Client: Which surface of choloylglycine hydrolase from Photobacterium kishitanii does this minibinder cover?

The target: MRKKSISLIISSLLTMTSAGITSDASACSTVFLNQYDNVKVVGRNMDFMYPCDPALVISPRGIHRTGSTAEKPLTWISQYGSVITVVEDIFTSEGMNEEGLSAHAQAFTSQEQTVVDSKGPVLDSNYWINYILDTHATVQEVVDDLQHIKMRAVFFPVTYPTDSKHIAVEDKTGDAAVIEISHGQLNIYHGKEYRVMTNYPTYDKHLAAYKKQDNNKIPLDSGAESRFIRLSYHTGNIPEPRNSTEALAYMNSVINSAAFVMGQPVPEEDQPFVDTYAQYADHKEELRGASTYWQTLSDLNNKAYYFKSVSSPNYLKVDMDDIDFDHLTQVRHLDNIMKIPASAGNQLVKQFQPQKGDIYSRYHG

The starting binder: MAIEVELEQMLRGLLFYKPIEPLMSEEVREEYRELMSLVNEKLENIEEVTEEDFKEFVQRFFKLFGLYREFRKNRRKEERR

The predicted pose of the binder on its target:
Amino acid sequence: MRKKSISLIISSLLTMTSAGITSDASACSTVFLNQYDNVKVVGRNMDFMYPCDPALVISPRGIHRTGSTAEKPLTWISQYGSVITVVEDIFTSEGMNEEGLSAHAQAFTSQEQTVVDSKGPVLDSNYWINYILDTHATVQEVVDDLQHIKMRAVFFPVTYPTDSKHIAVEDKTGDAAVIEISHGQLNIYHGKEYRVMTNYPTYDKHLAAYKKQDNNKIPLDSGAESRFIRLSYHTGNIPEPRNSTEALAYMNSVINSAAFVMGQPVPEEDQPFVDTYAQYADHKEELRGASTYWQTLSDLNNKAYYFKSVSSPNYLKVDMDDIDFDHLTQVRHLDNIMKIPASAGNQLVKQFQPQKGDIYSRYHG
Amino acid sequence: MAIEVELEQMLRGLLFYKPIEPLMSEEVREEYRELMSLVNEKLENIEEVTEEDFKEFVQRFFKLFGLYREFRKNRRKEERR
Repeated sequence: MRKKSISLIISSLLTMTSAGITSDASACSTVFLNQYDNVKVVGRNMDFMYPCDPALVISPRGIHRTGSTAEKPLTWISQYGSVITVVEDIFTSEGMNEEGLSAHAQAFTSQEQTVVDSKGPVLDSNYWINYILDTHATVQEVVDDLQHIKMRAVFFPVTYPTDSKHIAVEDKTGDAAVIEISHGQLNIYHGKEYRVMTNYPTYDKHLAAYKKQDNNKIPLDSGAESRFIRLSYHTGNIPEPRNSTEALAYMNSVINSAAFVMGQPVPEEDQPFVDTYAQYADHKEELRGASTYWQTLSDLNNKAYYFKSVSSPNYLKVDMDDIDFDHLTQVRHLDNIMKIPASAGNQLVKQFQPQKGDIYSRYHG
Repeated sequence: MAIEVELEQMLRGLLFYKPIEPLMSEEVREEYRELMSLVNEKLENIEEVTEEDFKEFVQRFFKLFGLYREFRKNRRKEERR
């Protein structure tokens, strides 16, 4: 039986990054229902040892941004408004813009490289989603543009050693892409068939595993490859929804098939890893495993973004029709979203508060 | 091999804290400066980095993030007033 010590915790973290070995304690899934013309819905699970202090943020048009601390940073002006989820005030994990483009960043262990070998301006990983949503309307535009940018992963302690990320992008036409860094290059999977993304090892291996899988033996475990197979199978078998409400309900069922139950145990050798991250939870004595702490659904045609806390049976809704992007000049945020009751009404946009600075101003001013 | 890559990633993350260094408490600032110095020194002498060195750096980075979270939560309270 392993001793619970700091040395043991660090050894587990090193094993996860150095050997490319994955842990069920740090996971995520993104799934896109895109085969039917009448609906386009993206579902996301966020799986971790604690909730990562998420906030909902409304990002306006016309904001000047700098996407790196490097000497040659990418700079831009936001063309599109968006609704995003920001974790720990330092990382934008996902969102959707007013054109019906969505983007999701997820943990991805790359033993190869975390920096694109490019002469272009630098874009740090906590800005990847911001830049994508601020400046693009379609997946094709994203794929074309990112090839000229020096994307680089930036380490954040709560995601160490999984601070390498890969990106899923989806648009209202049903187009999709998965974007990974491999051997100093962007490895891009572009097409409607690339509708599921989980974590490690690499996307080509997940595609190969799904091609070989036996429909009579769909894997049930929480591993990244198993979740990829299960989500691909279920999404491919959803019957045509009659409307957006049914599409959302069906996708909620699909993402729950890959969800971690609250307090789901980890292998004994990973428990010190869970214990280390539990120190960042508000109620650390109540956390005993890895969980899907929150989920999102993005309705790309109707421009509505849904957020569900593990502590609520129901989703909060941000309807982008309630946002006047023509006159919005300040970033707005909604904190404590893990605790907002779903009965808070249909006027959630009015509960957002103005933010003095840009998206990360509460991190660095 | 992998240790050098992870130290470079850690340095990038530490540099991300740099704009708030003047706002840190003295305890947080001292920890930040010391860790920055150690990581830079070890990157310049990567052959001398031991597994124990790297374990210490990871532990200290987690400590720094915990201190940072408390600082950030206090700023959130001030903004609501």

Consultant: It covers a largely aromatic patch, including target F155, F156, P157, Y160, Y280 and Y363, beside the acidic D53, E88 and D89. The binder's first and third helices supply the contacts. Every structure and binding effect here is computed, not measured. Each trial starts from the best design so far, the incumbent, and is judged against it.

Client: Binder M10, in the first helix, has no steady target contact. Does M10I hurt binding?

Consultant: No, predicted binding is essentially unchanged. Isoleucine only grazes target F155, probably too lightly to matter. The starting design remains the incumbent.

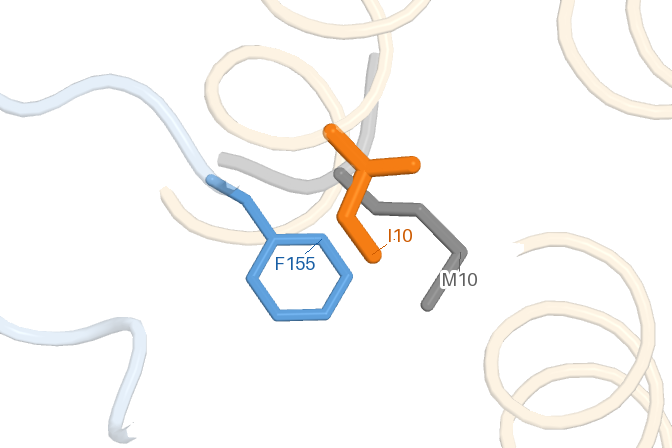
M10I beside target F155, with the old side chain gray, the new one orange and target residues blue. Throughout, dashed lines are the polar contacts of just the one model drawn; the description keeps to bonds found in a majority of the models.

Client: Binder K55, in the third helix, also lacks a steady partner. What's K55Q likely to do to binding?

Consultant: Likely nothing, by the prediction. Glutamine rests against target L13, and binder R12 and F16 gain contact with target V154, but these additions apparently count for little. The swap is dropped.

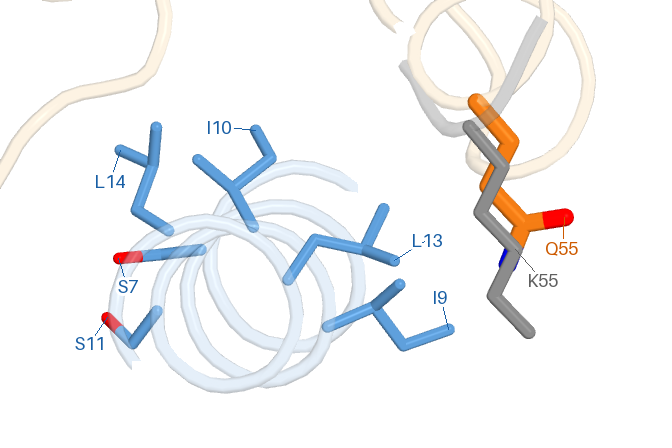
K55Q with target I9, I10, L13 and L14.

Client: Binder R12, in the first helix, sits near the like charge of target R152. Explain what R12Y does to binding.

Consultant: It enhances predicted binding and gives a new incumbent. Tyrosine lies against target R152 and V154, plausibly replacing repulsion with a neutral ring that suits both. The pose also shifts: binder Q9 gains hydrogen bonds to target T114 and the F155 backbone, and binder R69 forms a salt bridge with target D282. The benefit may therefore reach beyond the swapped position.

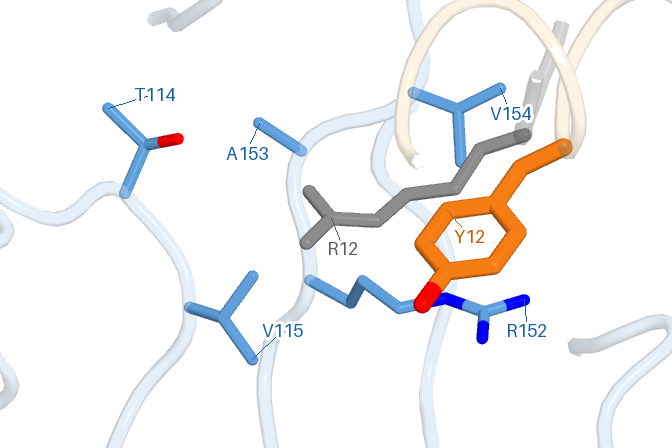
R12Y with target T114, R152 and V154.

Client: Binder M1, in the loop that starts the chain, touches target S5. Does M1L hurt binding?

Consultant: No, it is predicted to help, and it is carried forward. Leucine has no steady target contact, and binder R76 stops resting on target R362, so the contacts don't explain the gain.

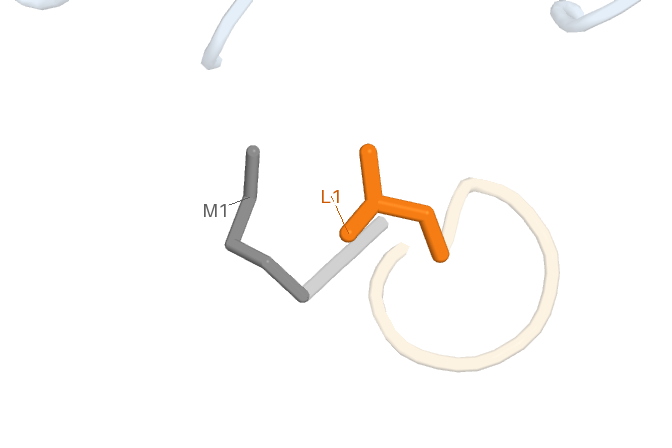
M1L, with the old binder laid onto the new pose and no target residue close enough to draw.

Client: In the third helix, binder F62 nestles among target L13, P157, Y160, T276, Y277 and Y280, while binder Y68 brushes target Y363. What's F62L+Y68R likely to do to binding?

Consultant: The prediction is a large loss, so the incumbent stays. Leucine keeps target P157, Y277 and Y280 but loses the others. Arginine hydrogen-bonds to the backbone of target Y363 and H364. The pose shifts, and binder F65 leaves target Y280 for Y363. Removing a ring from an aromatic cluster could be costly, but this trial alone can't separate the swaps.

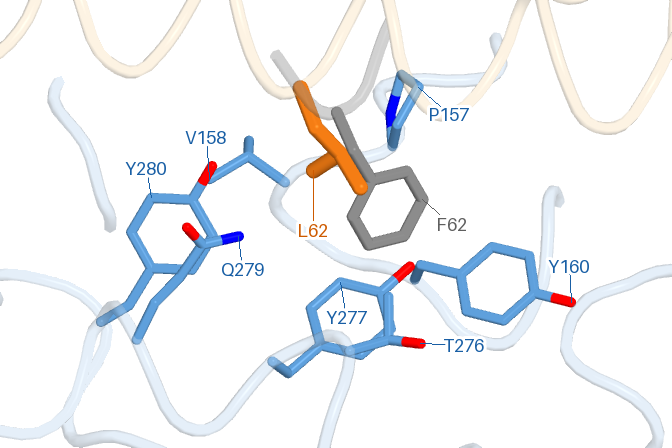
F62L with target P157, Y160, T276, Y277 and Y280.

Client: Binder R76, late in the third helix, forms salt bridges with target D53, D89 and D335 and a hydrogen bond to Y363, close to the positive R362. Explain what R76Q does to binding.

Consultant: It leaves modelled binding about the same and isn't kept. Glutamine simply leans on target Y363. The arginine's salt bridges go, as does the one from binder K73 to target D282. Perhaps relief from target R362 offsets the loss, or water competes so well for these charges that the bridges add little.

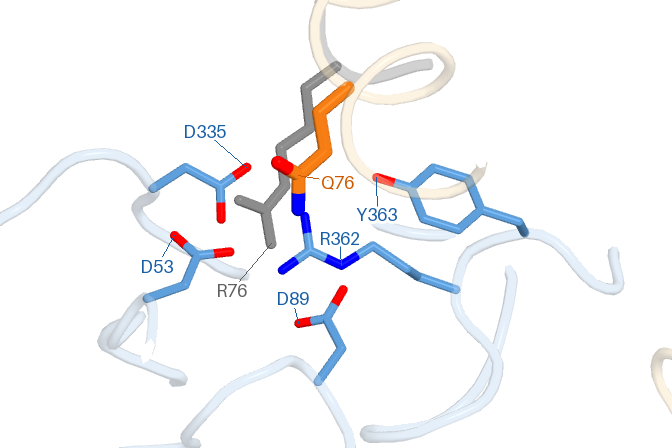
R76Q with target D53, D89, D335, R362 and Y363.

Client: In the same helix, binder Q59 touches target I10. Binder R72 pairs with target D53, E88 and D89 and lies against Y363. Does Q59K+R72K hurt binding?

Consultant: No, the pair is predicted to help, and both swaps join the incumbent. Binder K59 has no steady partner, while K72 keeps the salt bridges and a hydrogen bond to the target E88 backbone. Binder F71 gains contact with target Y363, though binder F65 and K73 lose contacts. Lysine seems to satisfy this acidic cluster, but neither swap can take the credit alone.

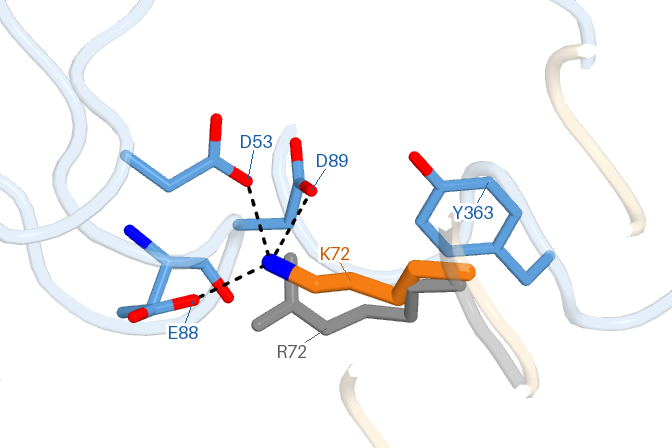
R72K with target D53, E88, D89 and Y363.

Client: Binder A2, in the opening loop, has no steady contact, and V58, in the third helix, sits against target F155 and Y160. What's A2N+V58T likely to do to binding?

Consultant: Likely diminish it greatly, according to the prediction, so neither is kept. Asparagine just skims target Q111, threonine holds no steady contact, and contacts along the binder's first helix rearrange. Threonine puts a hydroxyl where valine has a methyl, which may suit those aromatic neighbours poorly, although A2N could share the blame.

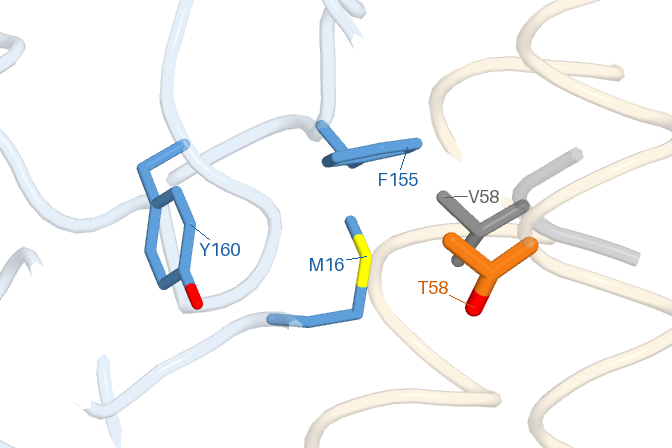
V58T with target M16, F155 and Y160.

Client: Binder F57, in the third helix, makes no lasting contact with the target. Explain what F57L does to binding.

Consultant: It leaves predicted binding essentially unchanged. Leucine doesn't engage the target either, which probably explains the tolerance. The incumbent keeps F57.

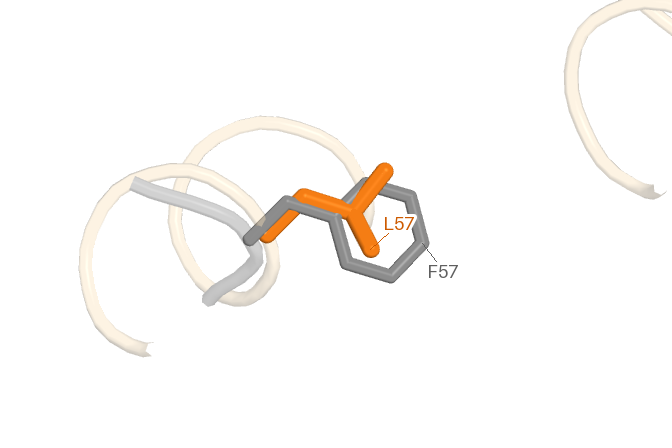
F57L, with no target residue close enough to draw.

Client: Binder A2 has no steady partner, and R75, in the third helix, lies against target Y363. Does A2E+R75M hurt binding?

Consultant: No, computed binding is much the same, and the pair is dropped. Glutamate makes a backbone hydrogen bond with target S7, and binder Y12 gains a hydrogen bond to target R152. Methionine retains target Y363, suggesting that a long side chain can make this contact without a charge.

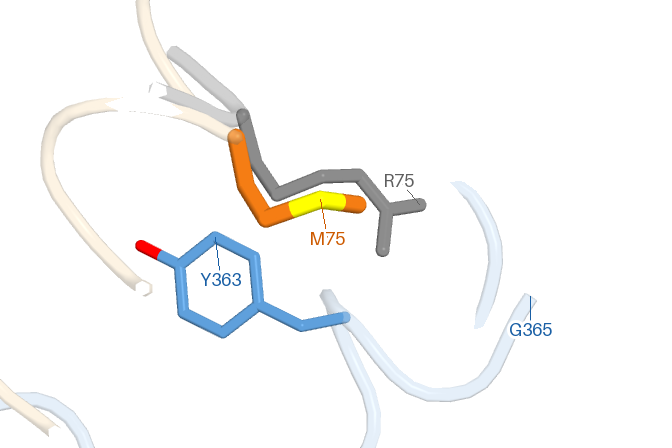
R75M with target Y363 and G365.

Client: In the incumbent, binder F62 contacts target P157, Y160, T276, Y277 and Y280. What's F62L alone likely to do to binding?

Consultant: It is predicted to diminish it sharply, so F62 stays. Leucine keeps target P157 and Y280, including the backbone hydrogen bond to Y280, but loses Y160, T276 and Y277. New contacts elsewhere, with target I6, I9 and L13, don't compensate. The broad, flat ring probably spans this pocket in a way leucine cannot. That could account for the F62L+Y68R result, leaving the effect of Y68R unknown.

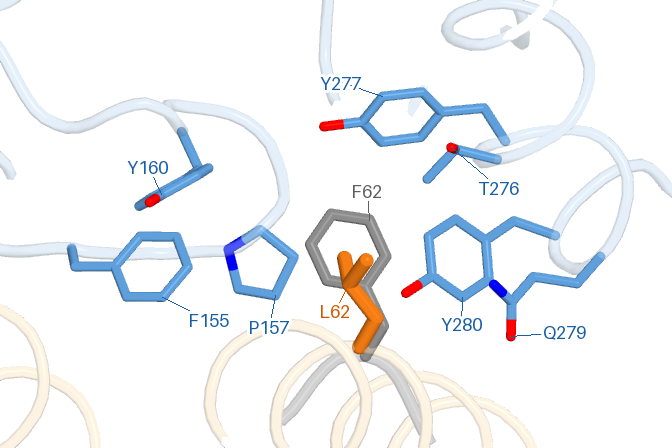
F62L with target F155, P157, Y160, T276, Y277 and Y280.

Client: Binder I3, early in the first helix, touches target L13. Explain what I3V does to binding.

Consultant: It leaves expected binding about level and isn't adopted. Valine meets target I6 and I10 instead, apparently an even trade of hydrophobic contacts.

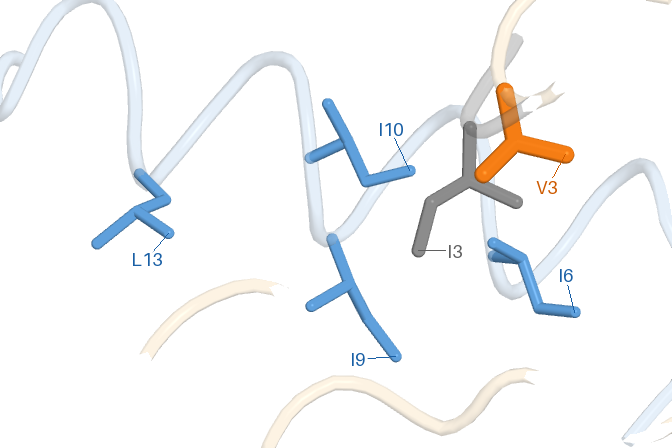
I3V with target I6, I9, I10 and L13.

Client: Binder E6, in the first helix, is near the like charge of target D163. Binder Y68 lightly touches target E88, D89 and Y363. Does E6K+Y68F hurt binding?

Consultant: No, predicted binding improves, and both are kept. Lysine only brushes target T17, while phenylalanine makes a backbone hydrogen bond with target Y363. Binder F16 and Y17 gain contact with that tyrosine as F71 loses it, and target H364 trades binder I20 and L23 for F16. Removing the repulsion may help, as may the repacking, but the swaps' separate contributions are unknown.

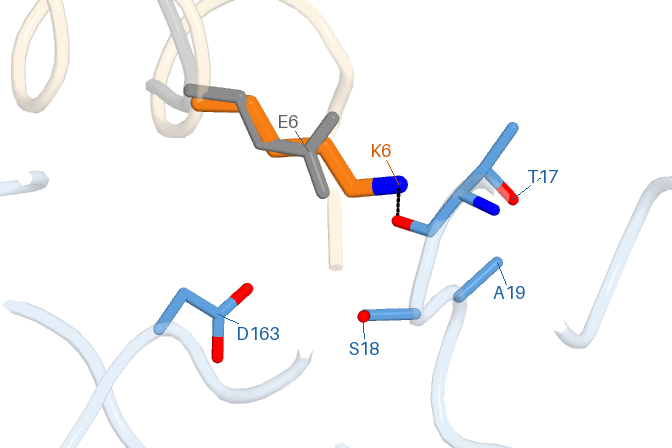
E6K with target T17, S18, A19 and D163.

Client: Which design is best overall?

Consultant: The one carrying M1L+E6K+R12Y+Q59K+Y68F+R72K. It is predicted to bind far better than the start, with a confidently modelled interface.

Its sequence: LAIEVKLEQMLYGLLFYKPIEPLMSEEVREEYRELMSLVNEKLENIEEVTEEDFKEFVKRFFKLFGLFREFKKNRRKEERR

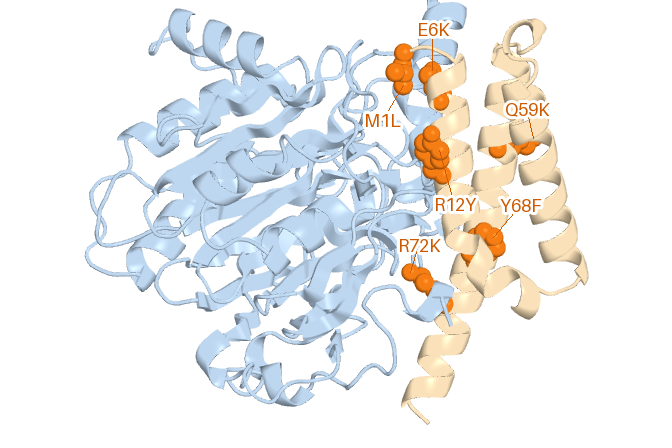
The final complex, with the target pale blue, the binder pale orange and side chains that differ from the start as orange spheres.

Client: What does this target want from a binder?

Consultant: The predictions favor an aromatic, hydrophobic core. The clearest case is phenylalanine at binder position 62, reaching target Y160, T276 and Y277. Binder V58, F61 and F65 extend that core, while F16 and Y17 cover target I90, F156 and Y363, though no trial isolates those residues.

Around the core, they favor tyrosine over arginine at binder position 12, beside target R152. Positive side chains at binder 69 and 72 meet the acidic cluster, with lysine serving at 72, whereas the charge at 76 appears dispensable. Binder L1 is favored for unclear reasons, and K59 with K72, like K6 with F68, is supported only as a pair.

Avoid leucine at binder 62, and be wary of a polar residue at 58 or like charges facing target R152 and D163. Extra contacts with the target's N-terminal stretch bring no dependable predicted gain.